# A nanobody against a DUF503 domain-containing protein

Our target is a DUF503 domain-containing protein from Bacteria, and its sequence is: MVVAVLELTLTFYAESLKDKRSVVKRVLSRARSEFNVSAAEVDELDNPGGAVVAFSSVGSDRRYLEGQIMKLEEFVDRLEIAEIVDAHRELLNL

We started from this nanobody, its residues counted straight along the chain: QVQLQESGGGLVQAGGSLRLSCAASGHISSNRVIGWFRQAPGKEREFVGAITLKDDSTSYADSVKDRFTISRDNAKNTVYLEMNNLKPEDTAVYYCAAGFAPRGRPPGVYNMFYWGQGTQVTVSS

In silico complex, binder last:
Amino acid sequence: MVVAVLELTLTFYAESLKDKRSVVKRVLSRARSEFNVSAAEVDELDNPGGAVVAFSSVGSDRRYLEGQIMKLEEFVDRLEIAEIVDAHRELLNL
Amino acid sequence: QVQLQESGGGLVQAGGSLRLSCAASGHISSNRVIGWFRQAPGKEREFVGAITLKDDSTSYADSVKDRFTISRDNAKNTVYLEMNNLKPEDTAVYYCAAGFAPRGRPPGVYNMFYWGQGTQVTVSS
């Protein structure tokens, strides 16, 4: 069993935590609609100008999961909703 | 919470040098940058330079690139702005700030979430 994790640090313009939550919700919603992933904001929760979001998926094929999280990162980048500061990718054999 | 405090501002003659300090209280994630910005009277706050906490890489505005140097002391949780060959047009309130820099470009004002209160630098001719 393979678990893939993609963690993205994002920055964006927002005037308030309310505006930020809307931005993050859009990113997570768009990602879930295109990819079979679990998704959440995992850090920078009180920061109106940034967020850390994480995505995970499970499968049996490591190469497929690597390709999926690469495409997911590219998808988020091309949304033009937020800008990527940093990305961390991990695949776990369990 | 992170609090930032600038120090080292003052009055200096043209051609002189000054070192500003930005002391941080609290933890700053290694994925963040510390940036220096300045605001002259009647102008908008502008980027001066930044240091990335992950690898100490630096970037500078073109107007200061050969004259200003950013460094840091991890043990003291402090970032420095060394300003050399100062000119009257460098007169401004200098701010340090913490935030994120998008991949592939320097940070802007809107990328910063913690700001110091500023320190005045005045360069006389």

Every structure and every verdict in this talk is a computer model's opinion of the interface; none of it was measured at the bench.

## The third loop: Phe100 and Tyr110

The first design put asparagine in place of Phe100. This phenylalanine sits in the binder's third loop (CDR3), where it packed on the target's Thr9, Thr11, Glu44, Gly50 and Val85. The design was expected to be a far weaker binder, and the model no longer placed the residue with confidence. Asparagine is smaller and polar, so it probably could not replace the broad contact of an aromatic ring.

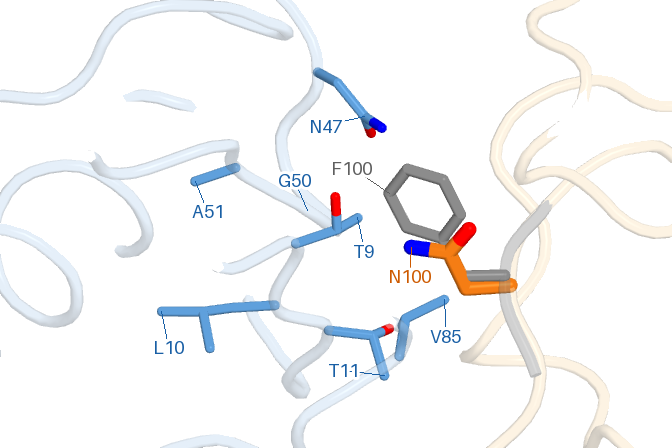
Asparagine in place of Phe100 (new side chain orange, old one gray), laid onto the earlier design's pose, with target residues such as Thr9, Thr11, Gly50 and Val85 in blue. Dashes in these pictures mark polar contacts in a single prediction; the text follows the consensus of the predictions, so the two can differ.

The next mutation, again on the starting nanobody, was lysine in place of Tyr110. The tyrosine, further along the same loop, packed on the target's Tyr13. This design, too, was expected to bind far more weakly than the best so far, with no dependable placement for the lysine. A likely reason is the loss of an aromatic partner for Tyr13, since lysine brings a flexible charged chain instead.

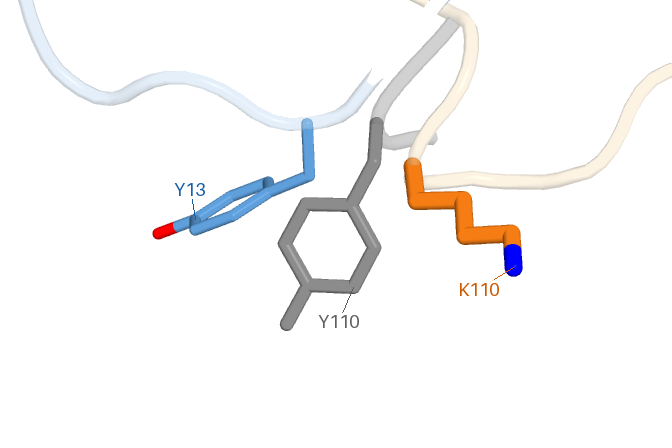
Lysine in place of Tyr110, with the target's Tyr13.

## The first loop: positions 31 and 32

We move to CDR1, still on the starting nanobody, with arginine in place of Asn31. The asparagine made only slight contact with the target's Thr9, Val85 and Asp86. The design was expected to be a stronger binder, and it became the best so far. Arg31 formed salt bridges with Glu7 and Asp43 and packed on Val52. A positive charge facing two acids is the probable gain. It outweighed two changes elsewhere: Arg103 came near the target's Arg89, a like charge, and Asn111 lost its hydrogen bond to Thr11.

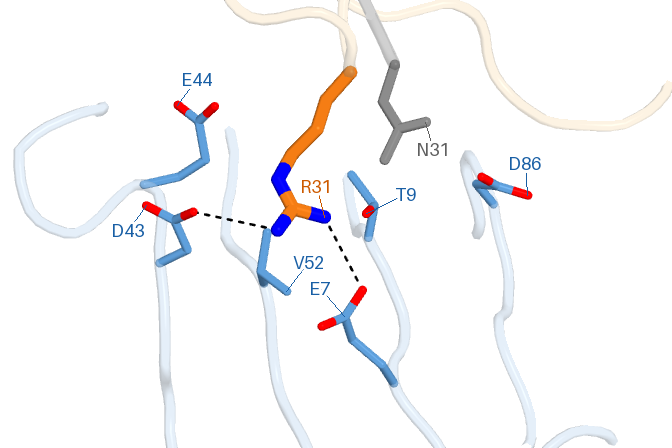
Arginine in place of Asn31, with the target's Glu7, Asp43, Val52 and neighbors.

With Arg31 carried forward, the next design combined three mutations: leucine in place of Arg31, proline in place of Arg32 and isoleucine in place of Asn111. Arg31 held the contacts just described, Arg32 had a salt bridge with Glu44, and Asn111 only brushed Thr11. Together the three were expected to make a far weaker binder, and none of the new residues was placed with confidence. Two positive charges facing acids were gone, which probably hurt, though the shares of the three mutations can't be separated.

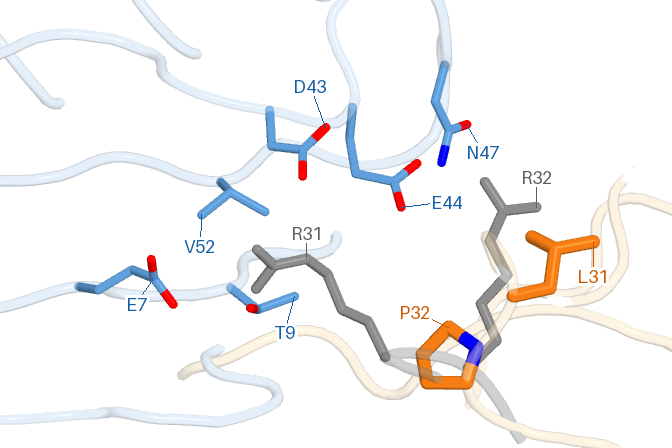
Leucine in place of Arg31 and proline in place of Arg32, laid onto the earlier design's pose, with the target's Glu7, Asp43 and Glu44 among the residues drawn.

## Back to the third loop: positions 104 and 100

Next came arginine in place of Gly104, in CDR3, added to the design carrying Arg31. The glycine had no steady contact with the target. This design was expected to be a stronger binder and became the best so far. Arg104 formed a salt bridge with Asp77, and its neighbor Arg103 gained one with the same residue, moving out of its awkward closeness to Arg89. Asn111 also regained its hydrogen bond to Thr11. Added positive charge near an acid is the likely benefit.

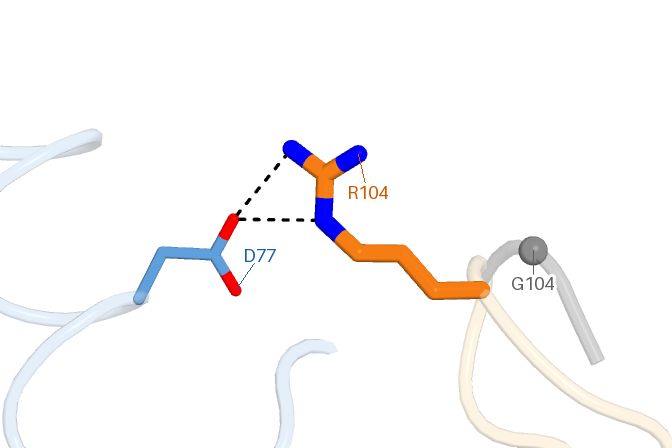
Arginine in place of Gly104, with the target's Asp77.

On that new best, leucine took the place of Phe100, which still packed on Thr9, Thr11, Glu44, Gly50 and Val85. The design was expected to be a weaker binder, though the drop was smaller than with asparagine. Leu100 kept contact with only Thr11 and Val85. It is greasy like phenylalanine but smaller, which may be why it covered less.

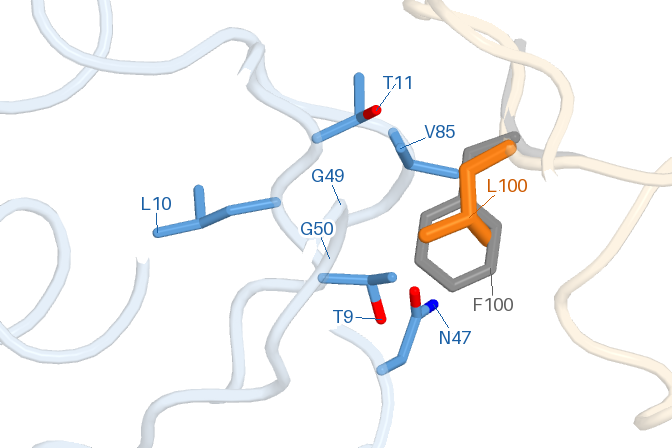
Leucine in place of Phe100, with the target's Thr9, Thr11, Gly50, Val85 and neighbors.

## Across all three loops

The next design touched each loop or its edge: glutamine in place of Arg31, asparagine in place of Lys54 and threonine in place of Phe113. Arg31 now had its salt bridge with Asp43 and packed on Val52; Lys54, in CDR2, had a salt bridge with Asp86; Phe113, late in CDR3, packed on Asn47 and Gly49. The design was expected to be a far weaker binder than the best so far. Gln31 made a hydrogen bond to Thr9, and Tyr110 gained one to Glu83, but Asn54 and Thr113 had only faint contact with Asp86 and Asn47. Two charge pairs and an aromatic contact were lost at once, a plausible cause that can't be divided among the three.

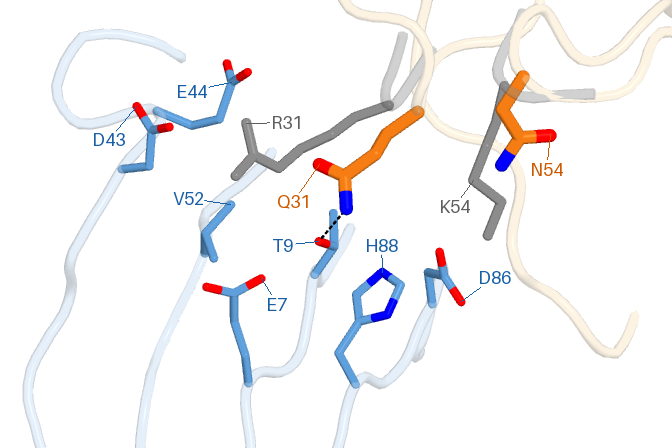
Glutamine in place of Arg31 and asparagine in place of Lys54, with the target's Asp43, Val52, Asp86 and others.

Then a single mutation: tyrosine in place of Arg32, whose salt bridge was with Glu44. The design was expected to bind about as well as the best so far, which stayed in place. Tyr32 made a hydrogen bond to Glu44, so a polar contact with the same residue probably stood in for the charged one.

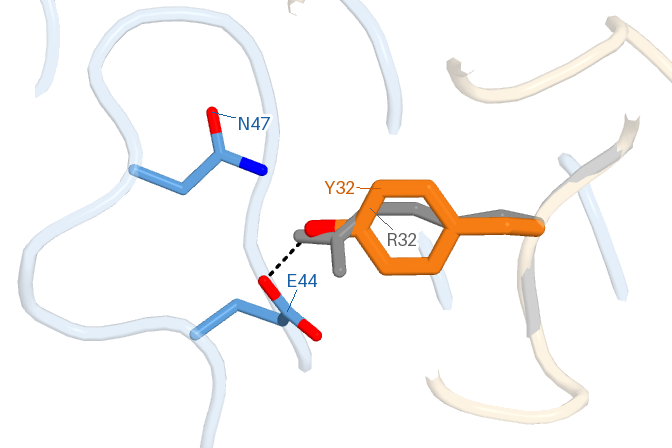
Tyrosine in place of Arg32, with the target's Glu44 and Asn47.

Three mutations followed together: tyrosine in place of Ser29, asparagine in place of Phe100 and histidine in place of Arg104. Ser29, in CDR1, barely reached Glu44, while Phe100 packed in its usual place and Arg104 paired with Asp77. This was expected to be a far weaker binder, with no trustworthy position for any of the three. Asparagine at 100 had already fared just as badly alone, so it may account for much of this; the other two remain unresolved.

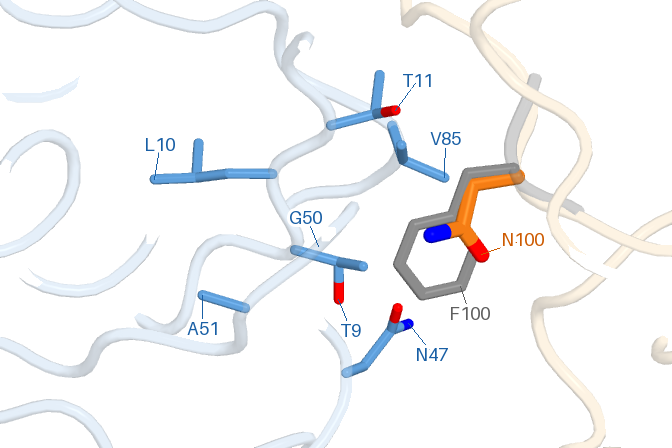
Asparagine in place of Phe100, laid onto the earlier design's pose, with the target's Thr9, Thr11, Gly50, Val85 and neighbors.

Another triple, on the same best design, had leucine in place of Lys54, tyrosine in place of Phe100 and valine in place of Arg104. The old residues were the partner of Asp86, the large aromatic contact and the partner of Asp77. Again the design was expected to bind far more weakly, and the model settled on no clear placement for the new side chains. Two positive charges opposite acids were replaced by greasy groups, a likely part of the problem, though the tyrosine can't be ruled out.

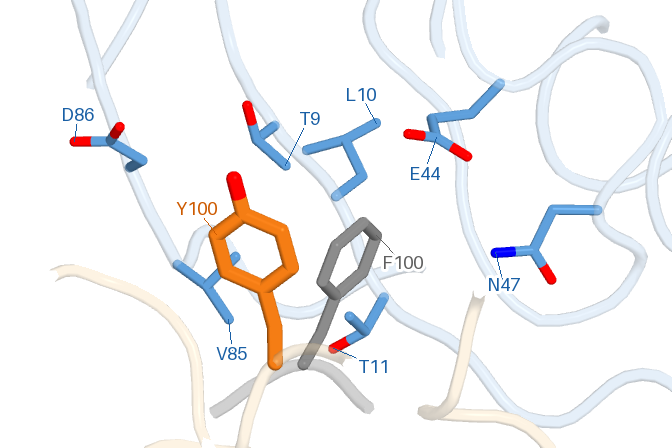
Tyrosine in place of Phe100, with the target's Thr9, Thr11, Val85, Asp86 and neighbors.

## The arginine run, 103 to 105

Next, glutamine replaced Arg104, histidine replaced Arg105 and isoleucine replaced Tyr110. The arginines held salt bridges with Asp77 and Glu83, and Tyr110 packed on Tyr13. The design was expected to be a far weaker binder, its new contacts too uncertain to read. Weakened charge pairing and a lost aromatic ring are both reasonable suspects.

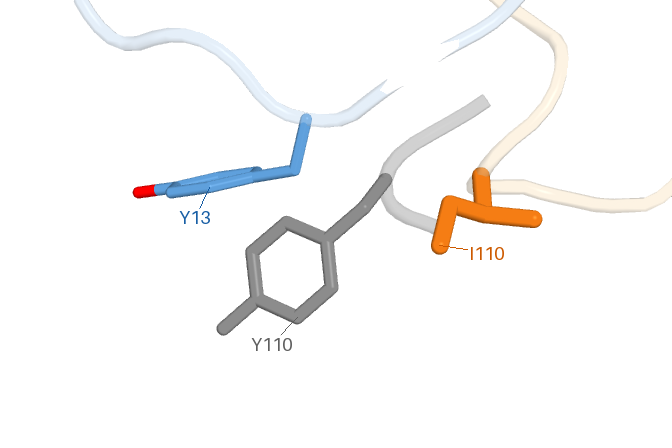
Isoleucine in place of Tyr110, with the target's Tyr13.

A related triple put methionine in place of Arg103, phenylalanine in place of Arg105 and arginine in place of Tyr110. Arg103 was the busiest residue here: salt bridges with Glu73 and Asp77, a backbone-to-backbone hydrogen bond with Ile84, and packing on Ile84. Arg105 paired with Glu83, and Tyr110 packed on Tyr13. This design was also expected to be a far weaker binder, without a reliable pose for the changed residues. Losing positive charge opposite three acids probably mattered, but the contributions stay mixed.

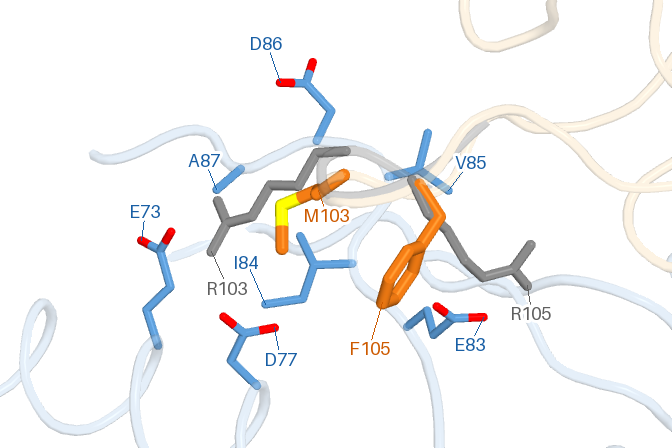
Methionine in place of Arg103 and phenylalanine in place of Arg105, laid onto the earlier design's pose, with the target's Glu73, Asp77, Glu83, Ile84 and neighbors.

## Positions 31, 101 and 104

Serine in place of Arg31 came next, by itself. The arginine paired with Asp43 and packed on Val52. The design was expected to be a weaker binder than the best so far. Ser31 had just a slight contact with Val85; it is short and uncharged, so it presumably could not replace the arginine's pairing.

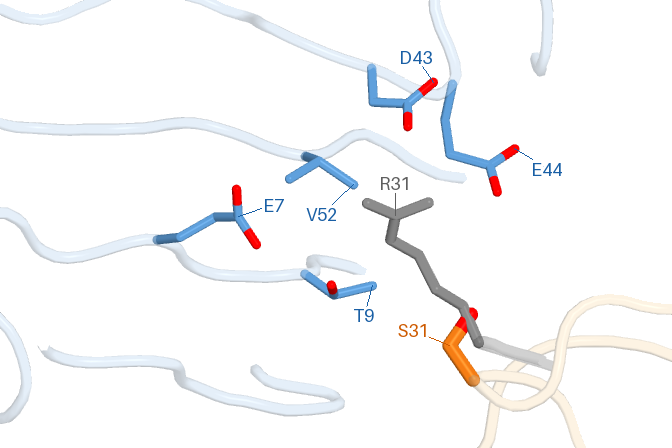
Serine in place of Arg31, with the target's Glu7, Asp43, Val52 and neighbors.

The following design had tyrosine in place of Arg31, leucine in place of Ala101 and glutamine in place of Arg104. Arg31 and Arg104 held their salt bridges with Asp43 and Asp77, while Ala101 lightly touched Val85. Expected to be a far weaker binder, the design gave no firm placement for the three new residues. It lost two charge pairs, a probable factor, and the larger residue at 101 may have added to the trouble.

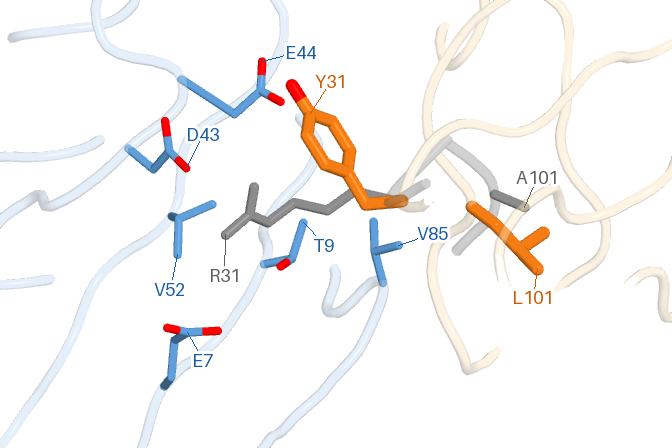
Tyrosine in place of Arg31 and leucine in place of Ala101, laid onto the earlier design's pose, with the target's Asp43, Val52, Val85 and others.

Position 101 was then changed alone, to glutamine in place of that alanine with its light touch on Val85. The design was expected to be a far weaker binder, and the glutamine had no confident placement. So small a contact doesn't explain so large a drop. Perhaps this spot has little room for a longer, polar side chain.

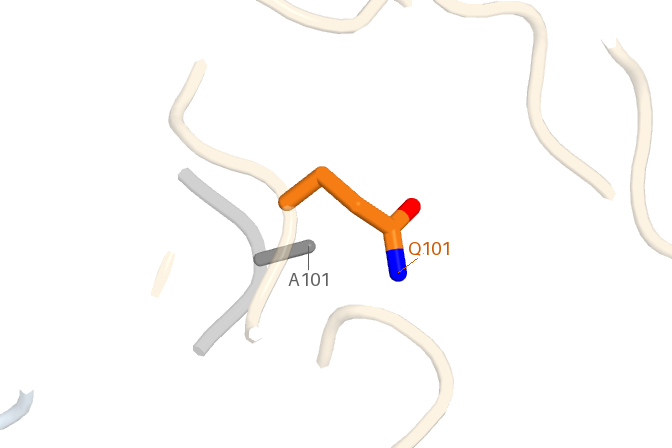
Glutamine in place of Ala101, with no target residue close enough to be drawn.

Leucine in place of Arg104 was also made alone, removing the partner of Asp77. It, too, was expected to be a far weaker binder, with the leucine's position left unclear. Leucine cannot pair with an acid, which fits the direction. The size is harder to explain, because the earlier design with glycine here lacked that salt bridge too and was still placed well.

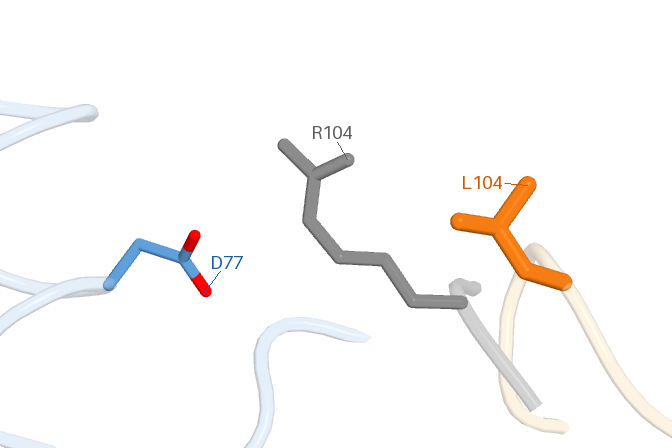
Leucine in place of Arg104, with the target's Asp77.

## Positions 100, 32 and 106

Now tyrosine in place of Phe100, as a single mutation. The phenylalanine still packed on Thr9, Thr11, Glu44, Gly50 and Val85. The design was expected to be a far weaker binder, and no dependable pose emerged for the tyrosine. The two side chains differ by one hydroxyl group, so this contact may tolerate added polarity poorly.

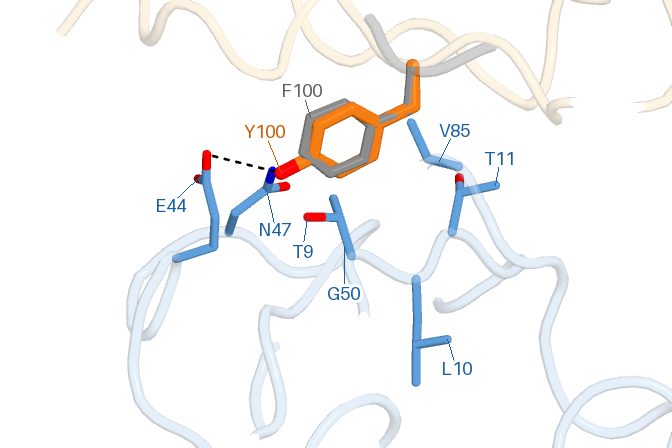
Tyrosine in place of Phe100, with the target's Thr9, Thr11, Glu44, Gly50, Val85 and neighbors.

One more design combined tyrosine in place of Arg32, leucine in place of Phe100 and lysine in place of Pro106. Arg32 paired with Glu44, Phe100 made its broad contact, and Pro106 had no steady contact. The design was expected to be a stronger binder and became the best so far. Tyr32 made hydrogen bonds to Glu44 and Asn47 and packed on Glu44. Leu100 packed on Thr9, Glu44, Gly50 and Val85, and its backbone made a hydrogen bond to Thr11. Lys106 still touched nothing steadily, while Arg105 now packed on Glu83, and Phe113 on Asp46 and Pro48. Alone, the tyrosine had changed little and the leucine had hurt, so the gain may come from the combination or from the lysine, which was never tested by itself.

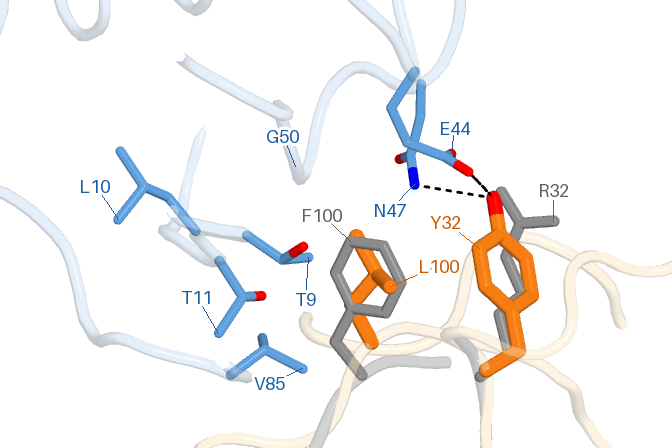
Tyrosine in place of Arg32 and leucine in place of Phe100, with the target's Thr9, Thr11, Glu44, Asn47, Val85 and neighbors.

## The overall best design

That last design was the overall best, and it was expected to be a far stronger binder than the starting nanobody. It carries Arg31, Tyr32, Leu100, Arg104 and Lys106: QVQLQESGGGLVQAGGSLRLSCAASGHISSRYVIGWFRQAPGKEREFVGAITLKDDSTSYADSVKDRFTISRDNAKNTVYLEMNNLKPEDTAVYYCAAGLAPRRRKPGVYNMFYWGQGTQVTVSS

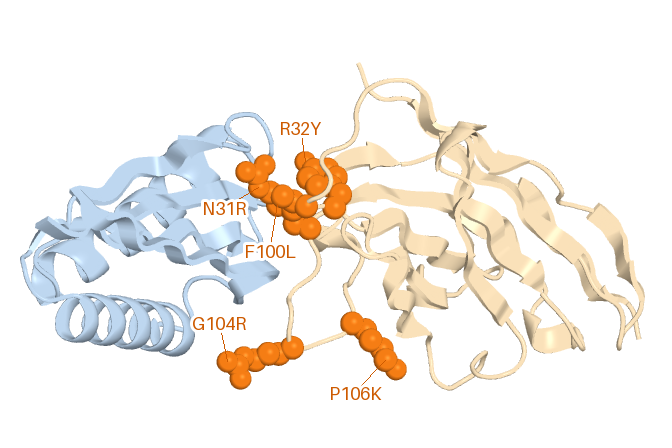
The whole final complex, target pale blue and binder pale orange, with the side chains that differ from the start as orange spheres.

## What this target wants from a binder

The predictions favor positive charge opposite the target's acids. Arginine at 31, facing Asp43, has the clearest support: gaining it helped and reverting to a small polar residue hurt. Arginine at 104, facing Asp77, helped as well, and leucine there was strongly disfavored. Lys54, Arg103 and Arg105 have matching partners in Asp86, Glu73 with Asp77, and Glu83, but they were changed only in groups, so their individual worth is less certain.

Position 100 calls for a greasy side chain. Asparagine and tyrosine were both heavily disfavored; leucine was worse than phenylalanine alone, yet sat in the best design alongside Tyr32 and Lys106. Position 32 accepts arginine or tyrosine, either of which can engage Glu44. At 110, keep the tyrosine that meets Tyr13, as lysine alone was strongly disfavored. Keep Ala101 small.

Phe113 and Asn111 also make contacts worth keeping, on thinner evidence. What to avoid, then, is polar groups at 100, lost charge at 31 or 104, and bulk at 101.